Researcher: Which surface of FapR, a bacterial transcription factor, does this minibinder cover?

Modeller: It lies across several strands, their connecting loops and a neighbouring helix, a surface that mixes hydrophobic and charged side chains. All structures and binding changes here come from computed predictions for each variant, not from measurements.

Researcher: The target sequence is: MSGKIVKKTERHRLLLEAIQKNPFITDEELAEILQVSIPTIRLDRLELSIPEVRKRTREMASHFFGVSQSLGAQEIVGEIIEIEPGKRGLSLLETDQSMCLQKCNIIRGHIIFAQANSLANAIVDVQVALTGKTEFTFLRTVRAGEKLIAKAQVLEKKGHRFFIEVVVRSKEEIVAKGIFVIHGMTLEMANYLKLLKDEE

The starting binder, our first reference, is: SEEEEKAKENVDKNYDQFEKYFTKKQLKKFLALVGTKTPDELVAAAAEILYADAEDDFHRWFAAQPIKFFRYLLFQ

Here is the predicted structure of the unmutated complex.
Amino acid sequence: MSGKIVKKTERHRLLLEAIQKNPFITDEELAEILQVSIPTIRLDRLELSIPEVRKRTREMASHFFGVSQSLGAQEIVGEIIEIEPGKRGLSLLETDQSMCLQKCNIIRGHIIFAQANSLANAIVDVQVALTGKTEFTFLRTVRAGEKLIAKAQVLEKKGHRFFIEVVVRSKEEIVAKGIFVIHGMTLEMANYLKLLKDEE
Amino acid sequence: SEEEEKAKENVDKNYDQFEKYFTKKQLKKFLALVGTKTPDELVAAAAEILYADAEDDFHRWFAAQPIKFFRYLLFQ
């Protein structure tokens, strides 16, 4: 009963419709629904300028979740996956050999700290965030190629101070964690104190 | 007095800035003085509140910044 051949234009319409209904649909699922090969789906996506599912998921997440009020993307070590300003955030760091110690395949500790610290600063809901104090613990070494997920949670807010827990994981294993005390400053105060750079 | 009334107007205009740097309890304490204190007296009160709250050297250094900023706001 199945095996009906559809024209390319109709297949493209059905593919767009399927992705609209379920933005997280995989190429395997599309191939099954549309009764074509996975390479055909990939070529169709290329022709339609539709990114692969992992990229679509990341783009959807950033569209529906907030952006950092304190840091731009270039100031974050890793990539923001999700952020709820004043509450929590999630970032991904894909490690590689350039981040290792010169003599061995171990990711430099300050890289892991920087992922955690930049995420803690990124989640405060004030425009300037300053790290005042931290207690950060490394639980094991990390090798190049491991993907690190940092999860930050605001535990408490005392006036301008944010007490933030960050836990860094590789897969299911915690590799580092800590508490960050972040001091928030408004743009108005930073401007008065002559701390702001001129825009280029 | 005129000083006290102007200080009250400047707190009202910039309420969001004062709110950002006090806890809820500290803000209530500070606001209880608004309307009856001069700008200089309010700056002194803010300094007392914020320095008493400082728990480490960075926190103490940071506290000086909103105190300077509050003075600017209260004398507008």

The first step is Y to R at position 21, in the binder's first helix. The tyrosine rests on target H160, M185 and M189 and hydrogen-bonds to T186. Does this reduce predicted affinity?

Modeller: Yes, it seems to fall sharply, and no reliable bound arrangement emerges. A flexible, charged arginine probably cannot replace a ring that both covers methionines and positions a hydrogen bond. Y21 stays.

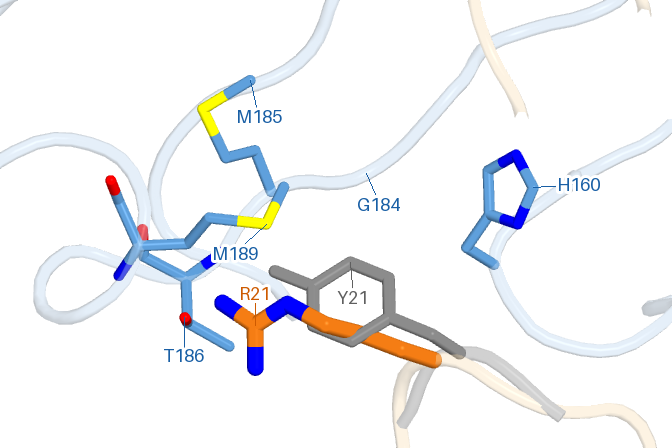
Y to R at position 21, overlaid on the reference pose near target H160, M185, T186 and M189, with the old side chain gray, the new one orange and target residues blue. Each close-up shows one of several predicted models, with close polar atoms joined by dashes; the text follows the consensus of the predictions, so the two can differ.

Researcher: Next is Y to R at position 72, in the fourth helix, where the tyrosine lies against target Y192. True or false: predicted binding weakens.

Modeller: True, by a large margin, and the binder's placement becomes uncertain. Losing the contact between aromatic rings is a plausible cause. The reference is unchanged.

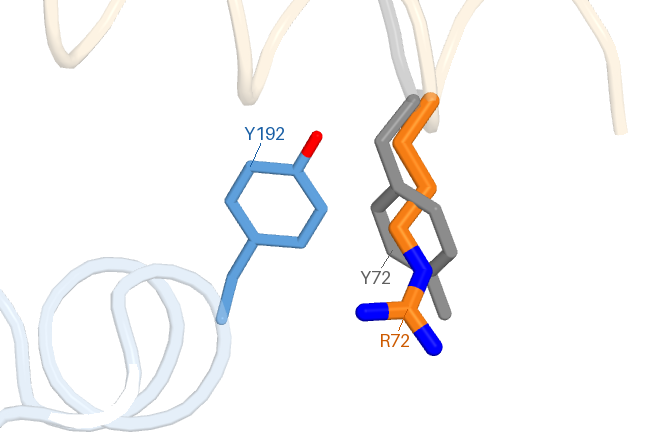
Y to R at position 72, beside target Y192.

Researcher: D53, in the binder's third helix, only grazes target R161. Would D to I at position 53 make a stronger or a weaker candidate?

Modeller: Far weaker, the prediction says, with no dependable pose, so D53 stays. Such a faint contact hardly explains that. The aspartate may support the binder's own fold or complement the nearby positive charge.

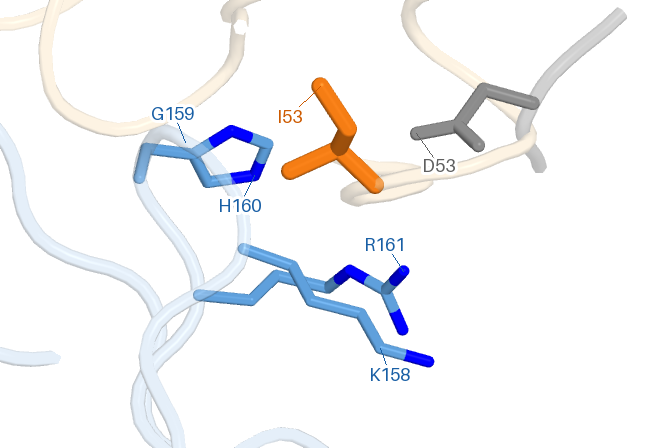
D to I at position 53, overlaid on the reference pose near target K158, H160 and R161.

Researcher: Take P to I at position 66, where a proline in the fourth helix touches target M189. Is the modelled binder better or worse?

Modeller: Better in the model, and it becomes the reference. Isoleucine keeps M189 and also reaches target H160. It probably fills the space more fully, while restoring a backbone hydrogen bond that proline denies the helix.

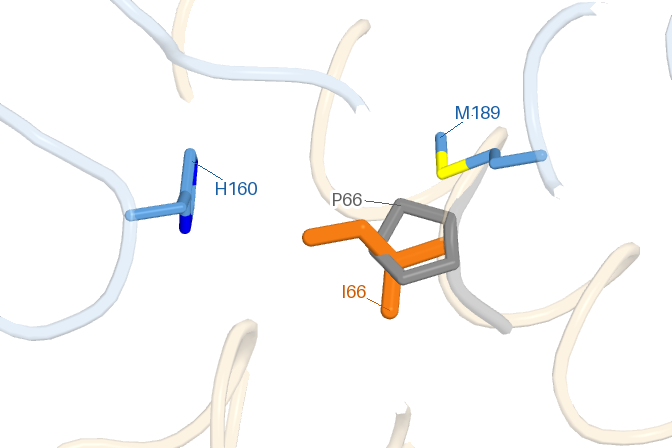
P to I at position 66, near target H160 and M189, with the old binder overlaid on the new pose.

Researcher: This step combines Q to K at position 17 with F to L at position 62. Q17 contacts target T186 and E188, hydrogen-bonding to T186, while F62 sits among target L130, H160, H183, M185 and M189. Does the pair reduce affinity?

Modeller: Yes, predicted affinity drops steeply, so neither is kept. K17 forms a salt bridge with E188 but loses T186, and L62 retains only H183. The backbone hydrogen bond between binder K20 and target H160 also disappears. A salt bridge seems poor compensation for that much lost contact, though the mutations' shares cannot be separated.

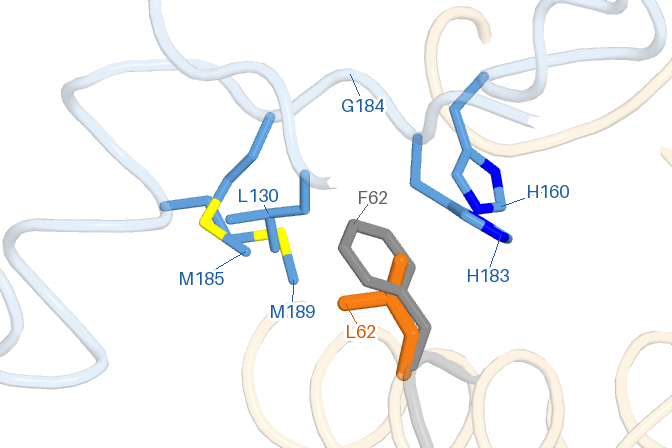
F to L at position 62, among target L130, H160, H183, M185 and M189.

Researcher: Now T to L at position 23, with Y to I at position 72. The loop residue T23 touches target K158, and Y72 meets target Y192. True or false: binding is expected to weaken.

Modeller: True, it is predicted to be much weaker, without a trustworthy pose. Both are dropped. The result fits a need for a ring at 72, but the loop mutation could also be responsible.

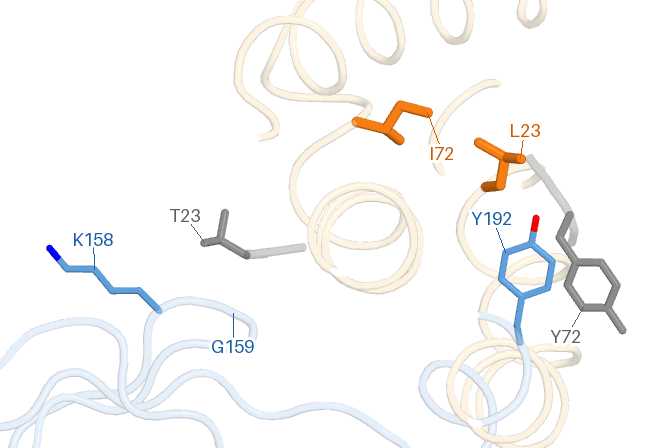
T to L at position 23 and Y to I at position 72, overlaid on the reference pose near target K158, G159 and Y192.

Researcher: What about K to F at position 20 together with Q to L at position 65? K20 touches target T186 and bonds backbone to backbone with H160. Q65 leans on target L193. Stronger or weaker candidate?

Modeller: Stronger, by the prediction, and both enter the reference. F20 keeps those contacts and spreads onto target V126, H160 and G184, while binder Y21 gains a backbone hydrogen bond to H160. L65 still meets L193, now leucine against leucine. Either mutation, or both, could help by burying more nonpolar surface.

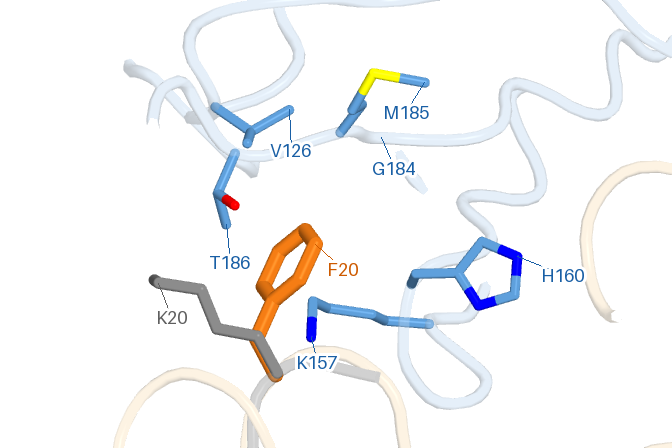
K to F at position 20, near target V126, H160, G184 and T186.

Researcher: The binder's loop residue E55 forms salt bridges with target K158 and R161. Does E to Q at position 55 make it better or worse?

Modeller: Neither; computed binding stays comparable, and the reference stands. Glutamine only brushes R161, but binder D53 picks up a salt bridge to that arginine, which may offset the loss.

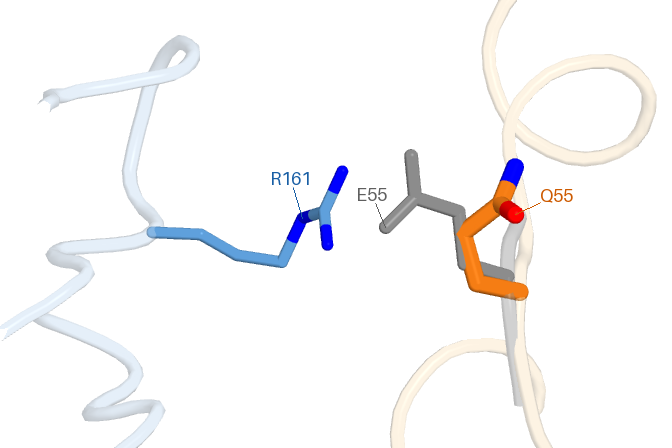
E to Q at position 55, beside target R161, with the old binder overlaid on the new pose.

Researcher: F58, in the binder's fourth helix, covers target G132 and H183. Does F to H at position 58 reduce affinity?

Modeller: Yes, predicted affinity decreases, so F58 remains. Histidine touches the same residues, while binder H59 loses its packing on H183 and gains a hydrogen bond to target R161. A smaller, more polar ring probably covers this patch less well.

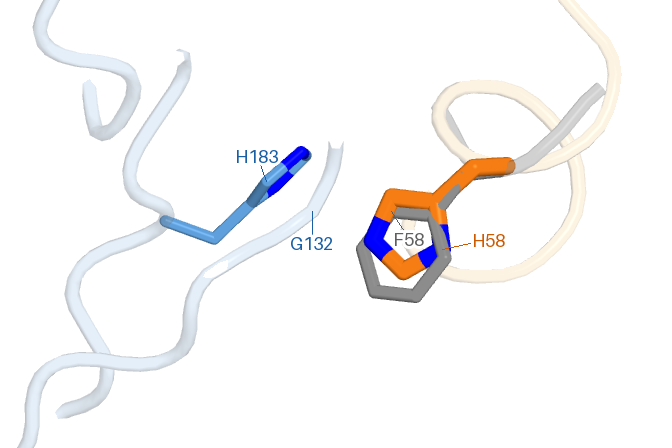
F to H at position 58, near target G132 and H183, with the old binder overlaid on the new pose.

Researcher: Next come F to K at position 20 and E to L at position 55. F20 spans target V126, H160, G184 and T186, and E55 pairs with target K158 and R161. True or false: predicted binding weakens.

Modeller: True, it is weaker in the model, and neither carries forward. K20 retains just T186 and the backbone bond to H160, and binder Y21 loses its own backbone bond there. L55 scarcely reaches R161, which binder D53 again takes up. Since removing the charge at 55 was tolerated earlier, the missing phenylalanine is the likelier cause, though it is not isolated.

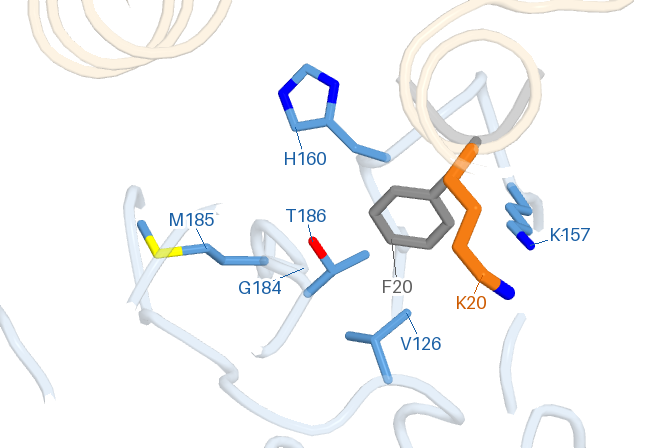
F to K at position 20, near target V126, H160, G184 and T186.

Researcher: A63, in the binder's fourth helix, has no consistent contact with the target. Would A to T at position 63 be a stronger or a weaker candidate?

Modeller: Stronger, according to the prediction, and this becomes the reference. Threonine makes no consistent target contact either, so the contacts leave the gain unexplained. An effect on the binder's internal packing is possible.

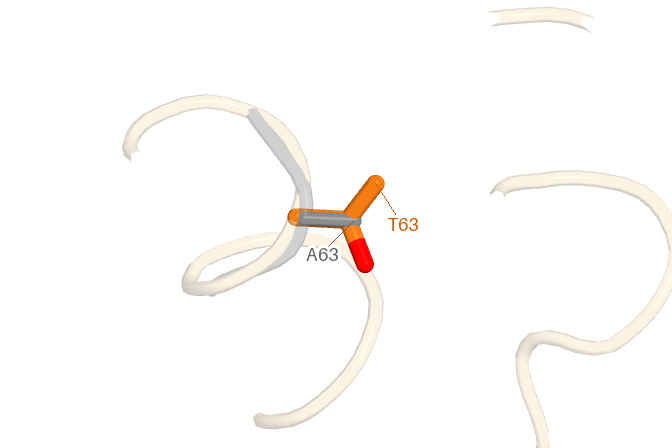
A to T at position 63, with the old binder overlaid on the new pose and no target residue close enough to draw.

Researcher: Y15, in the binder's first helix, rests against target R42. Is Y to F at position 15 better or worse?

Modeller: Neither; predicted binding is comparable, so Y15 stays. Phenylalanine loses the R42 contact, and binder K28 slips off target L46, suggesting that these contacts contribute little.

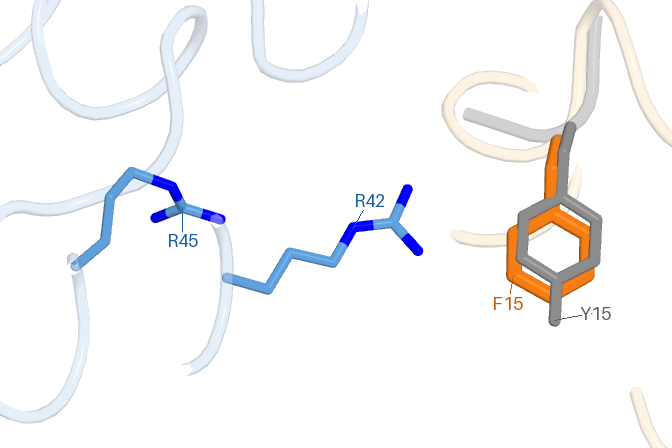
Y to F at position 15, near target R42 and R45.

Researcher: Binder D12 forms a salt bridge with that same R42. Does D to E at position 12 reduce affinity?

Modeller: No, modelled affinity seems steady, and the reference holds. The bridge goes, as does binder Y15's contact with R42, but binder D16 also moves away from the like-charged target E52. These effects may cancel, or all may be minor.

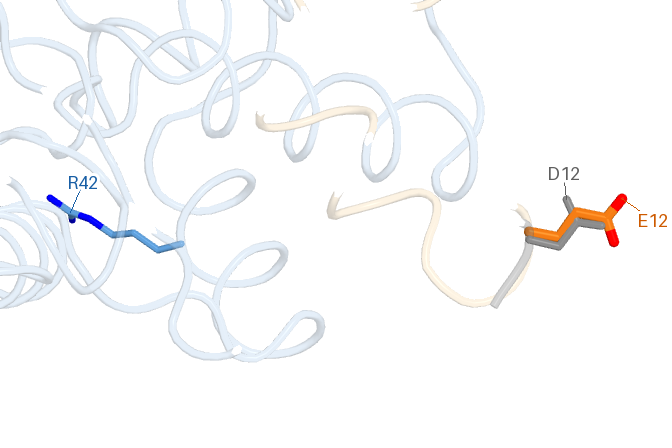
D to E at position 12, beside target R42.

Researcher: In the binder's second helix, K28 touches target L46. True or false: K to L at position 28 weakens binding.

Modeller: False; predicted binding barely shifts, and we keep K28. Leucine still meets L46, while binder K24 trades packing on target S49 for a hydrogen bond to L46's backbone. Extra hydrophobicity apparently earns little here.

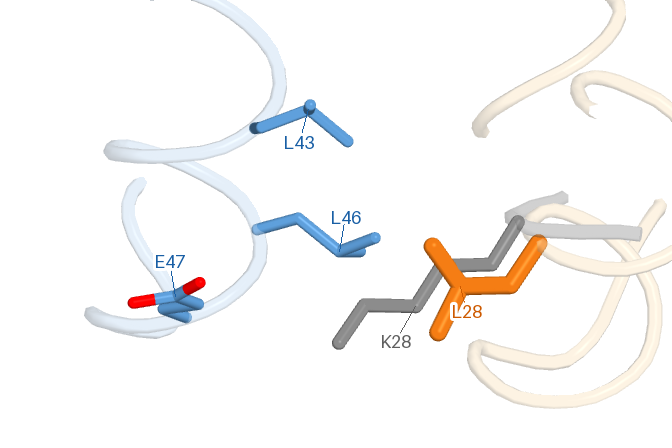
K to L at position 28, near target L43, L46 and E47.

Researcher: Consider Y to F at position 72, the tyrosine lying against target Y192. Stronger or weaker candidate?

Modeller: Neither; it looks equivalent in the prediction, so the reference is unchanged. Phenylalanine preserves the contact with Y192. Set beside the arginine and isoleucine variants, this suggests that the ring matters and the hydroxyl is dispensable.

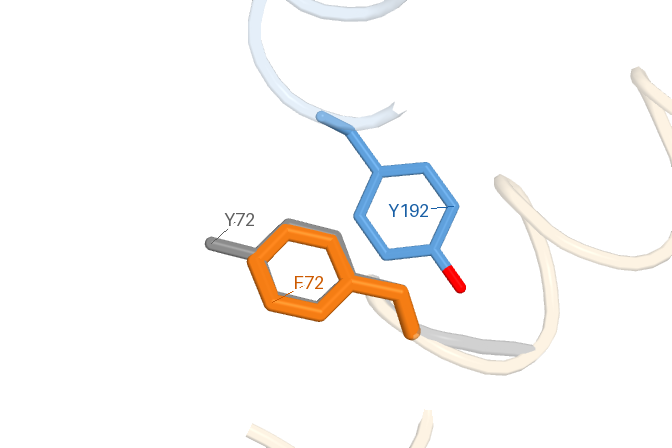
Y to F at position 72, beside target Y192.

Researcher: And K to A at position 28, where the lysine touches target L46: better or worse?

Modeller: Neither; it is expected to bind comparably, and K28 remains. Alanine makes no steady target contact. With lysine, leucine and alanine all alike, this position probably bears little load.

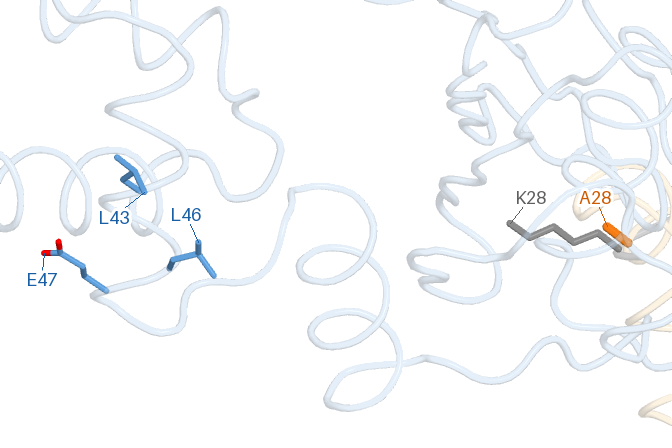
K to A at position 28, near target L43, L46 and E47.

Researcher: Now Y to L at position 21, with L to Q at position 27. Y21 packs against target H160, T186 and M189 and hydrogen-bonds to H160 and T186. L27 touches target L46. Does the pair reduce affinity?

Modeller: Yes, predicted affinity declines, and both are left out. L21 keeps its packing on H160 and M189 but loses T186 and the hydrogen bonds, while Q27 leaves L46. As with arginine at 21, losing tyrosine's combination of ring and hydroxyl may be costly, but position 27 could share the blame.

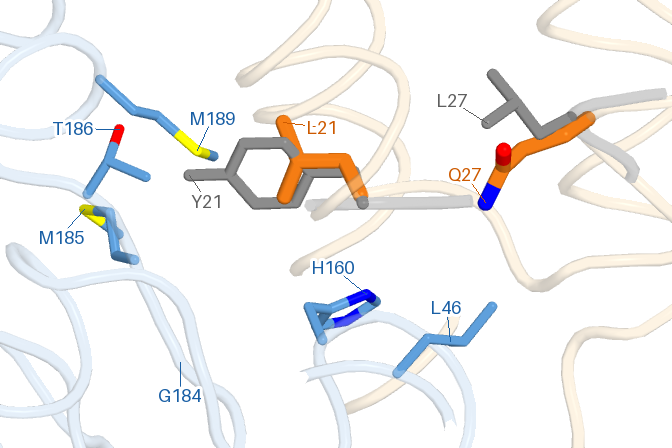
Y to L at position 21 and L to Q at position 27, near target L46, H160, T186 and M189.

Researcher: Which design is best overall?

Modeller: The one carrying P to I at 66, K to F at 20, Q to L at 65 and A to T at 63. It is predicted to bind far better than the start, with a confidently modelled interface.

Its sequence is: SEEEEKAKENVDKNYDQFEFYFTKKQLKKFLALVGTKTPDELVAAAAEILYADAEDDFHRWFTALIIKFFRYLLFQ

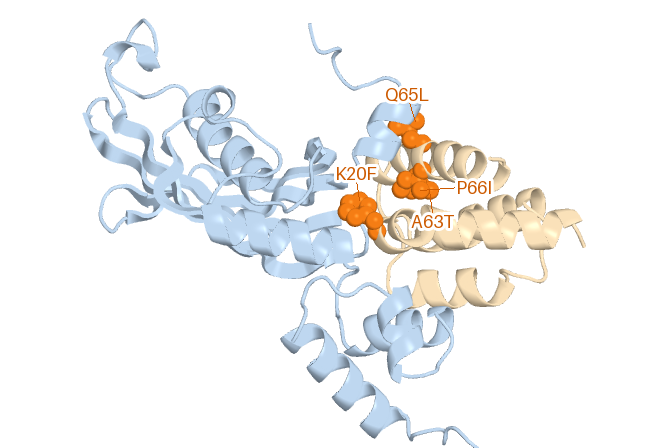
The whole final complex, with the target pale blue, the binder pale orange and side chains that differ from the start shown as orange spheres.

Researcher: So what does this target want from a binder?

Modeller: The predictions favor aromatic and hydrophobic cover over the target surface around H160, H183, M185 and M189. On the binder, that means tyrosine at 21, hydrogen-bonded to target T186, phenylalanine at 58, isoleucine at 66, and an aromatic ring at 72 against target Y192. Paired mutations also support, less directly, phenylalanine at 20 and 62, glutamine at 17 and leucine at 65. Aspartate at 53 and threonine at 63 are favored for reasons the contacts do not settle.

Binder positions 12, 15, 28 and 55 tolerate the single mutations tried, even where a salt bridge is lost. The predictions argue against arginine at 21 or 72, proline at 66, and replacing the central rings with smaller or more polar side chains.